A tyrosine at the start of a short helix stands out on this target, a polyketide cyclase from the TACK group of archaea. Side chains from two helices of an 85-residue minibinder gather around its ring, next to a greasy stretch of target leucines, methionines and phenylalanines.

The target sequence is: MTRIVQQFEVAAPPEKVFATISVPEKWPRWSTFVKQATSHGSTAHWIYDLGGMKVQSDSEIAELKENKVYEFRQTKGFMKEGDTRIEIHPSRKGSEVTWVTKYTLPYSYLGRLVDKLRAGKMFDKAIEDSVKNLKELLER

The starting binder is: DDEQLEEIAKLLLLYARSSEDPEEMYEKIFRVFKEVLEEEREELGLSEEEVEAQDRHYEEFKEYMEEQSKKYKKKKKEKEKEKEE

Structure prediction before any mutation:
Amino acid sequence: MTRIVQQFEVAAPPEKVFATISVPEKWPRWSTFVKQATSHGSTAHWIYDLGGMKVQSDSEIAELKENKVYEFRQTKGFMKEGDTRIEIHPSRKGSEVTWVTKYTLPYSYLGRLVDKLRAGKMFDKAIEDSVKNLKELLER
Amino acid sequence: DDEQLEEIAKLLLLYARSSEDPEEMYEKIFRVFKEVLEEEREELGLSEEEVEAQDRHYEEFKEYMEEQSKKYKKKKKEKEKEKEE
């Protein structure tokens, strides 16, 4: 299992942050890797654009606490397991956000391959760039 | 399954294209893949059937990577021609 952790501060109140990140349809506005997302109740369908290659997944909400927690878990996609949890806490400058993505690849040798190549850096960079865009969107 | 293997291959091809030396990384992917399979065979004491399954997965991965690499190069050439027109 691989973990990606990003912790950052946004000069916007938790309500504004949550209203943006908890709505899949809004992710293309700030995310570098989500081209389109649609939701239906507690489920969502995601279309990613990875350098011109389109990849899809389905998810379900694992935890939703208004203005505090948005967590979704892969139900269909290229990973054996995948989960993203975003926690929002008030801070002096607005909000402090913790983003944790956890994933497991379907075969042990694919996990070893990705690790040896350090290819997981692509996910780190995509999240990091998206966080920068999110801050720019919300701090206006 | 086969769809998951193809999606991982897409990821690794994108990784190679984004590297400082795309051709070197592309070749490294295959070399490291073989190393990982040999390591698992030694560590887990895989049966003949398990080794054959790994070999099939490697060949499917290789074929998919080669097909996608050719499509990418073809699309890149077409884009360059369109810009010149």

Every structure and binding outcome described here is a computer prediction, and none has been measured.

That tyrosine is the target's Tyr109. The binder's second helix runs past it, laying hydrophobic side chains against target Leu113 and Leu117 and pairing glutamates with target Arg112 and Lys116. The first helix covers the neighbouring target surface around Met53, Phe78 and Met122, while the third reaches Tyr109 through its own His57. Each step applies one or more swaps to the current lead, meaning the best binder so far, and is judged against it.

The first step is L14V, and the modelled interface improves. In the binder's first helix, valine keeps leucine's contacts with target Leu50, Gly51 and Met122 and adds Met53. Binder Gln4 also gains hydrogen bonds to the target backbone at Gly77 and Met79. The shorter side chain may let the helix settle more snugly. This variant becomes the current lead.

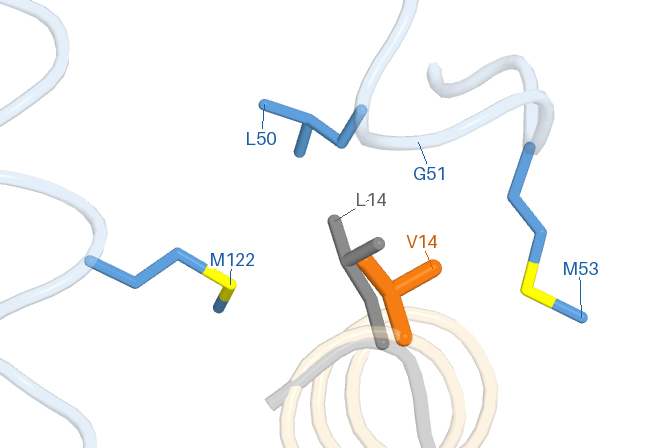
L14V is shown with target Leu50, Gly51, Met53 and Met122, with the old side chain in gray, the new one in orange and target residues in blue. Only one of the repeated predictions is pictured each time, with dashes for its possible hydrogen bonds; the text goes by what most predictions agree on, which may be fewer bonds.

With Y15F, the modelled interface stays about the same. This first-helix ring still lies against target Leu117, Arg118, Ala119 and Met122, but without its hydroxyl it no longer hydrogen-bonds to the backbone of Leu117 and Arg118. The ring's packing therefore seems to matter more than those bonds. The current lead keeps its tyrosine.

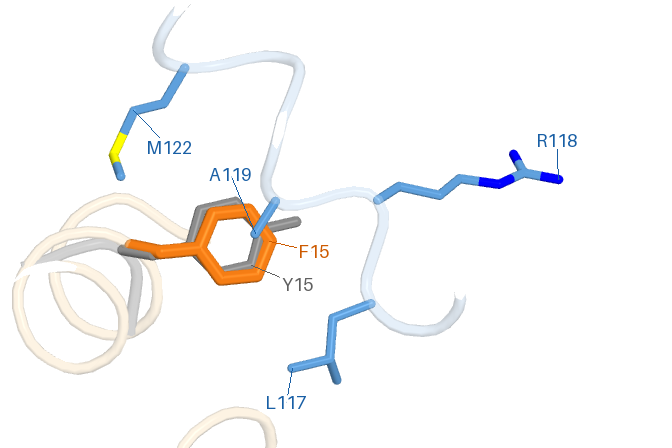
Y15F is shown beside target Leu117, Arg118, Ala119 and Met122.

Next comes I8A, and the modelled interface deteriorates. Isoleucine reaches from the first helix to target Phe78, Pro106 and Leu110, whereas alanine reaches only Leu110. A lone methyl group probably leaves this hydrophobic patch underfilled, and the swap is dropped.

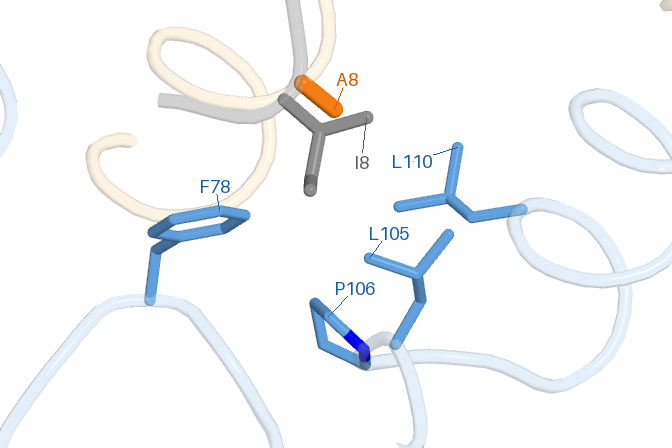
I8A appears with target Phe78, Leu105, Pro106 and Leu110.

E39W makes the modelled interface deteriorate sharply. Glu39, in the binder's second helix, forms a salt bridge with target Lys116. The tryptophan variant cannot be placed reliably on the target, so there are no new contacts to inspect. A bulky aromatic ring may be a poor match for this charged part of the site.

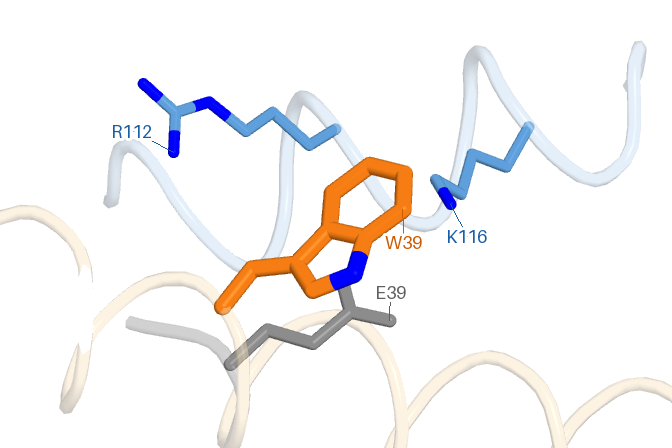
E39W is shown near target Arg112 and Lys116.

The combination L5I+E7Q+A53L+K74A follows, and the modelled interface improves. In the first helix, Ile5 only grazes target Leu110, where leucine rested against it, and Gln7 touches target Val55 as well as the Phe78 that glutamate met. Binder positions 53 and 74, in the third helix, make no lasting contact with the target before or after. Elsewhere, binder Leu12 picks up target Leu117 and binder Gln54 picks up Tyr109, while Gln4 loses its recently gained hydrogen bonds. No single swap can take the credit, and all four pass into the current lead.

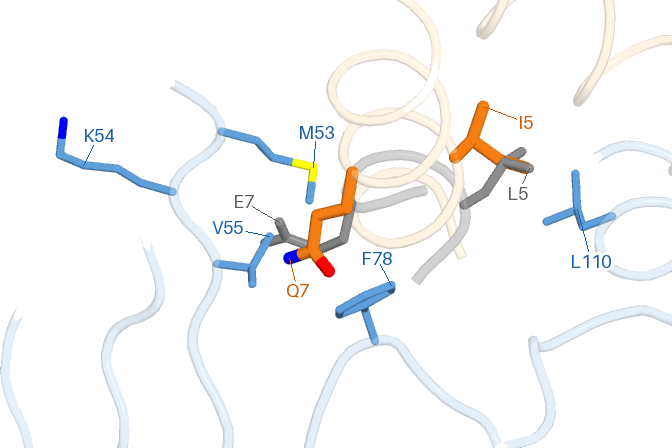
E7Q and L5I are drawn with target Met53, Lys54, Val55, Phe78 and Leu110.

After D1N, the modelled interface deteriorates severely. At the binder's amino terminus, aspartate and asparagine make the same backbone hydrogen bond with target Tyr107, so the local contacts do not explain the result. Farther along, binder Leu11 loses target Met122 and Phe123, while binder Tyr15 gains Phe123 and Ala126. This suggests a shift of the first helix, although its link to the lost charge is unclear. Asp1 stays.

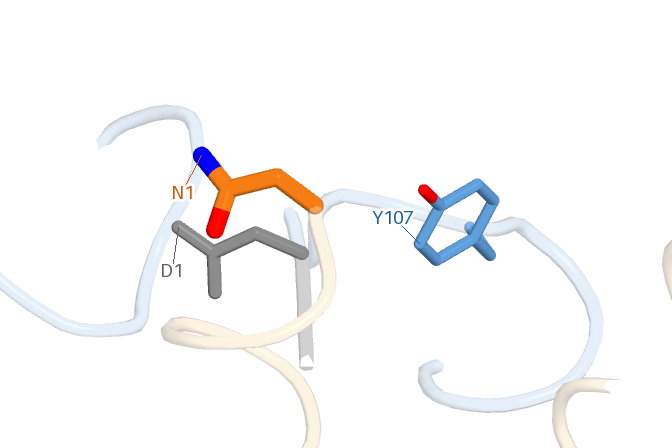
D1N is shown next to target Tyr107.

The step to L12W brings a steep deterioration of the modelled interface. Tryptophan keeps this first-helix leucine's contacts with target Leu113 and Leu117 and extends to Val114 and Ala119. However, binder Leu11 loses target Met122, and binder Tyr15 loses both its packing and its hydrogen bond at target Arg118. The large ring plausibly makes room for itself at its neighbours' expense, a reminder to look beyond the swapped residue.

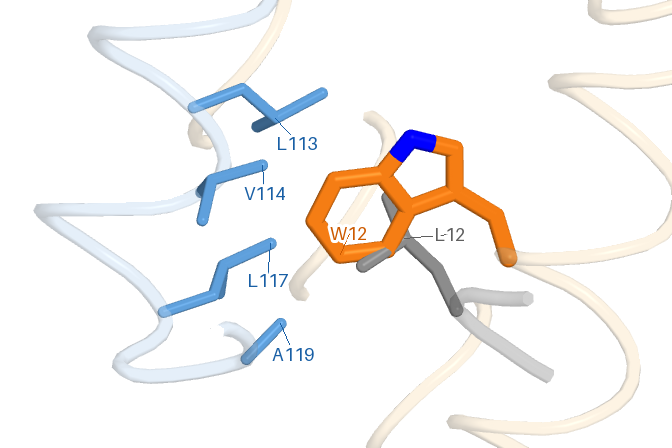
L12W appears among target Leu113, Val114, Leu117 and Ala119.

E39R leaves the modelled interface essentially unchanged. In the current lead, Glu39 forms salt bridges with target Arg112 and Lys116, and arginine instead puts a positive charge near Lys116. Since even charge reversal is tolerated, these bridges appear dispensable. The earlier tryptophan result then more likely reflects the ring's rigid bulk or greasiness than the loss of an acid. Glu39 is retained.

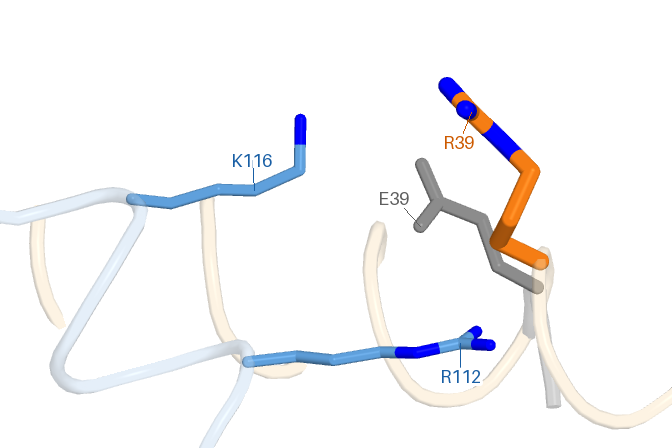
E39R is drawn with target Arg112 and Lys116.

With V36M, the modelled interface deteriorates drastically. Binder Val36 sits in the second helix against target Tyr109, Arg112 and Lys116, and the methionine variant yields no trustworthy bound arrangement. Arginine and lysine have hydrocarbon stems that can cradle a small hydrophobic group, and methionine may be too long for that space.

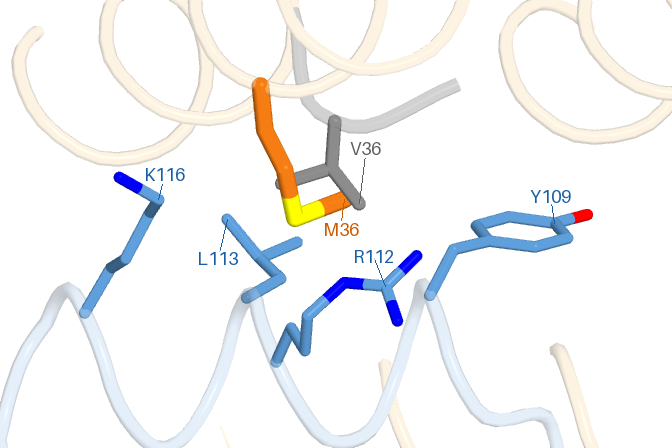
V36M is shown with target Tyr109, Arg112, Leu113 and Lys116.

At the same position comes V36H, and the modelled interface again deteriorates heavily. Valine's fit beside target Tyr109 gives way to a complex too uncertain to interpret. A flexible hydrophobic chain and a polar ring both fare badly, which points to their shared excess of size as the likely problem. The binder keeps Val36.

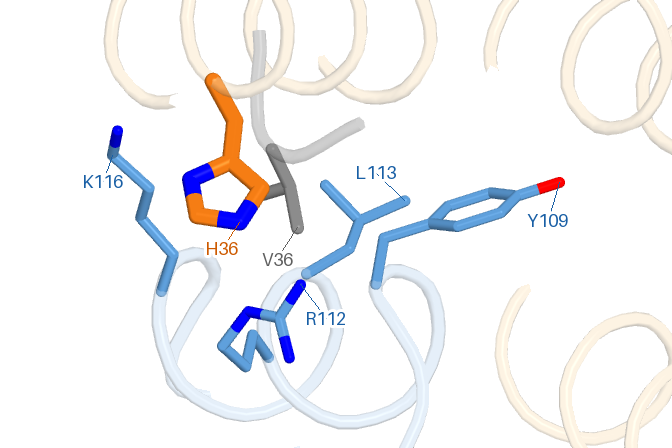
V36H is shown with target Tyr109, Arg112, Leu113 and Lys116.

Under Q7A+K28W+E39S+Q54M, the modelled interface deteriorates greatly. These swaps span all three binder helices. Beforehand, Gln7 meets target Val55 and Phe78, Lys28 meets target Leu117, Glu39 pairs with target Arg112 and Lys116, and Gln54 rests on target Tyr109. Afterwards the binder has no dependable placement. The damage cannot be assigned to any one swap, and none is kept.

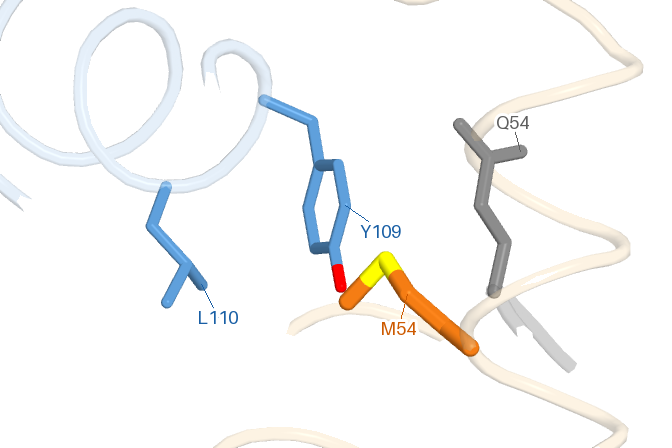
Q54M is shown with target Tyr109 and Leu110, with the variant laid onto the earlier design's pose.

I29L is next, and the modelled interface deteriorates. Both isomers touch target Leu117 from the second helix, so that contact offers no explanation. Among other rearrangements, binder Asp1 loses its hydrogen bond to target Tyr107, binder Leu12 loses Leu117, and binder Leu11 gains target Leu50 and Val55. Moving the side chain's branch point may alter how the binder's helices fit together. Ile29 remains.

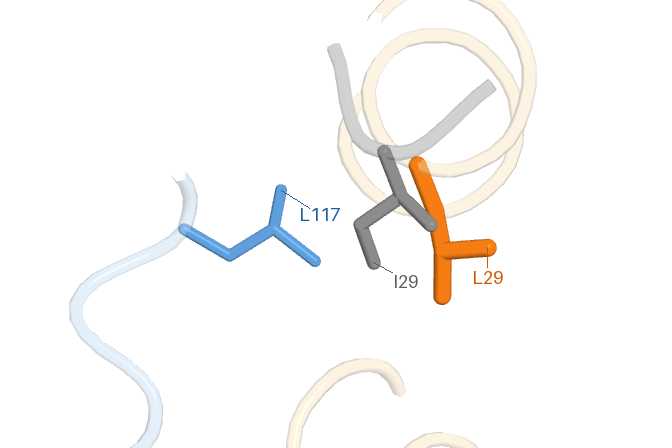
I29L appears beside target Leu117.

Following E43Y, the modelled interface holds roughly steady. Binder Glu43, in the second helix, forms a salt bridge with target Arg112, whereas tyrosine finds no consistent partner on the target. As at position 39, a charge pair seems to contribute little, perhaps because water competes for it. The current lead is unchanged.

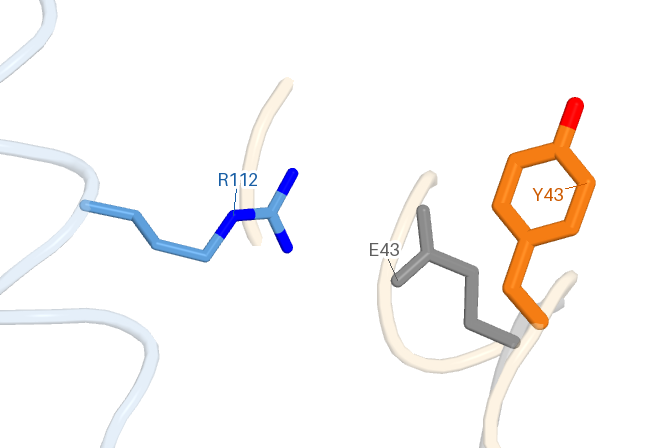
E43Y is drawn near target Arg112.

K10P causes the modelled interface to deteriorate dramatically. Binder Lys10 lies against target Met53, and with proline in its place no credible binding position emerges. Proline lacks the backbone amide hydrogen that a helix relies on, so it probably distorts the first helix in the middle of its binding face. The swap is discarded.

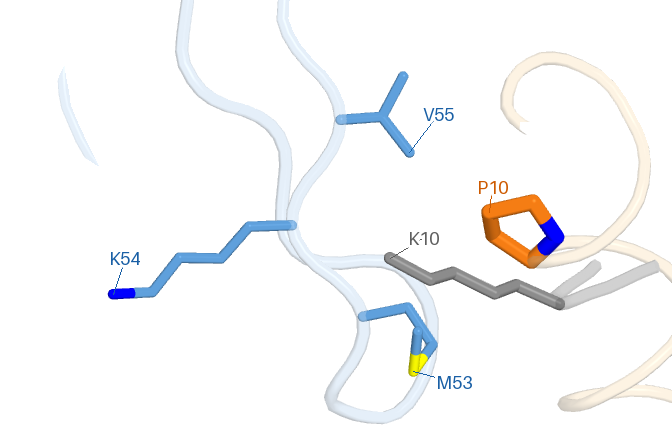
K10P is shown with target Met53, Lys54 and Val55.

With L11F, the modelled interface improves greatly. Leucine at this first-helix position touches target Met53, Met122 and Phe123. Phenylalanine keeps these and adds Leu50, Gly51 and Ala119, apparently filling a hydrophobic hollow between the target's strands and its helix. Binder Gln7 also gains target Met53, which binder Lys10 gives up, and a hydrogen bond to the backbone of target Lys54. This variant becomes the current lead.

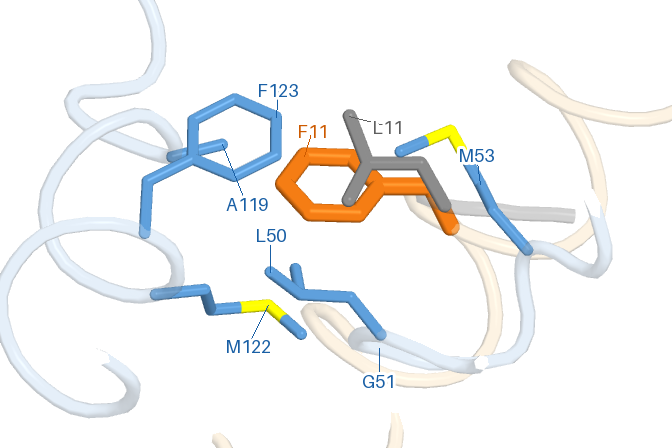
L11F appears among target Leu50, Gly51, Met53, Ala119, Met122 and Phe123.

Q7M follows, and the modelled interface deteriorates sharply. Binder Gln7 lies against target Met53, Lys54, Val55 and Phe78 and hydrogen-bonds to the Lys54 backbone. Methionine keeps only Val55 and Phe78, while binder Gln4 loses Phe78 and binder Phe11 loses target Leu50. The glutamine amide probably helps hold the first helix against the target strand, a job that a nonpolar chain cannot take over. Gln7 stays.

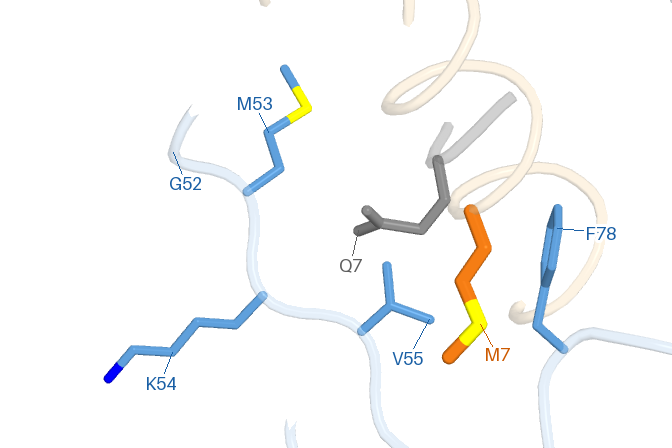
Q7M is drawn with target Gly52, Met53, Lys54, Val55 and Phe78.

The best design overall carries L5I+E7Q+L11F+L14V+A53L+K74A. Its modelled interface is greatly improved over the start and is predicted with confidence.

Its sequence is: DDEQIEQIAKFLLVYARSSEDPEEMYEKIFRVFKEVLEEEREELGLSEEEVELQDRHYEEFKEYMEEQSKKYKAKKKEKEKEKEE

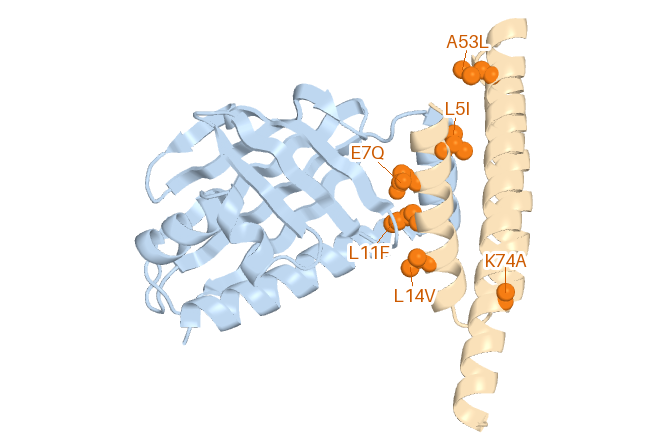
The whole final complex is shown with the target in pale blue, the binder in pale orange and the side chains that differ from the start as orange spheres.

Against this target, the predictions favor an unbroken first helix with hydrophobic side chains sized to their sites. Binder position 11 does best with phenylalanine among target Leu50, Met53, Met122 and Phe123. Around it, the preferred binder residues are isoleucine at 8, leucine at 12, a compact valine at 14 and an aromatic ring at 15, with or without its hydroxyl. Polar residues matter too: the models prefer aspartate to asparagine at 1, and glutamine to methionine at 7, where the amide can bond to the target backbone.

On the binder's second helix, the predictions favor isoleucine at 29 against target Leu117 and a small valine at 36 beside target Tyr109. Binder Phe33, Leu37, Glu40 and His57 also surround that tyrosine, though their importance is untested, while the salt bridges from binder positions 39 and 43 look optional. The choices to avoid, as modelled, are proline at 10, alanine at 8, tryptophan at 12 or 39, and larger side chains at 36.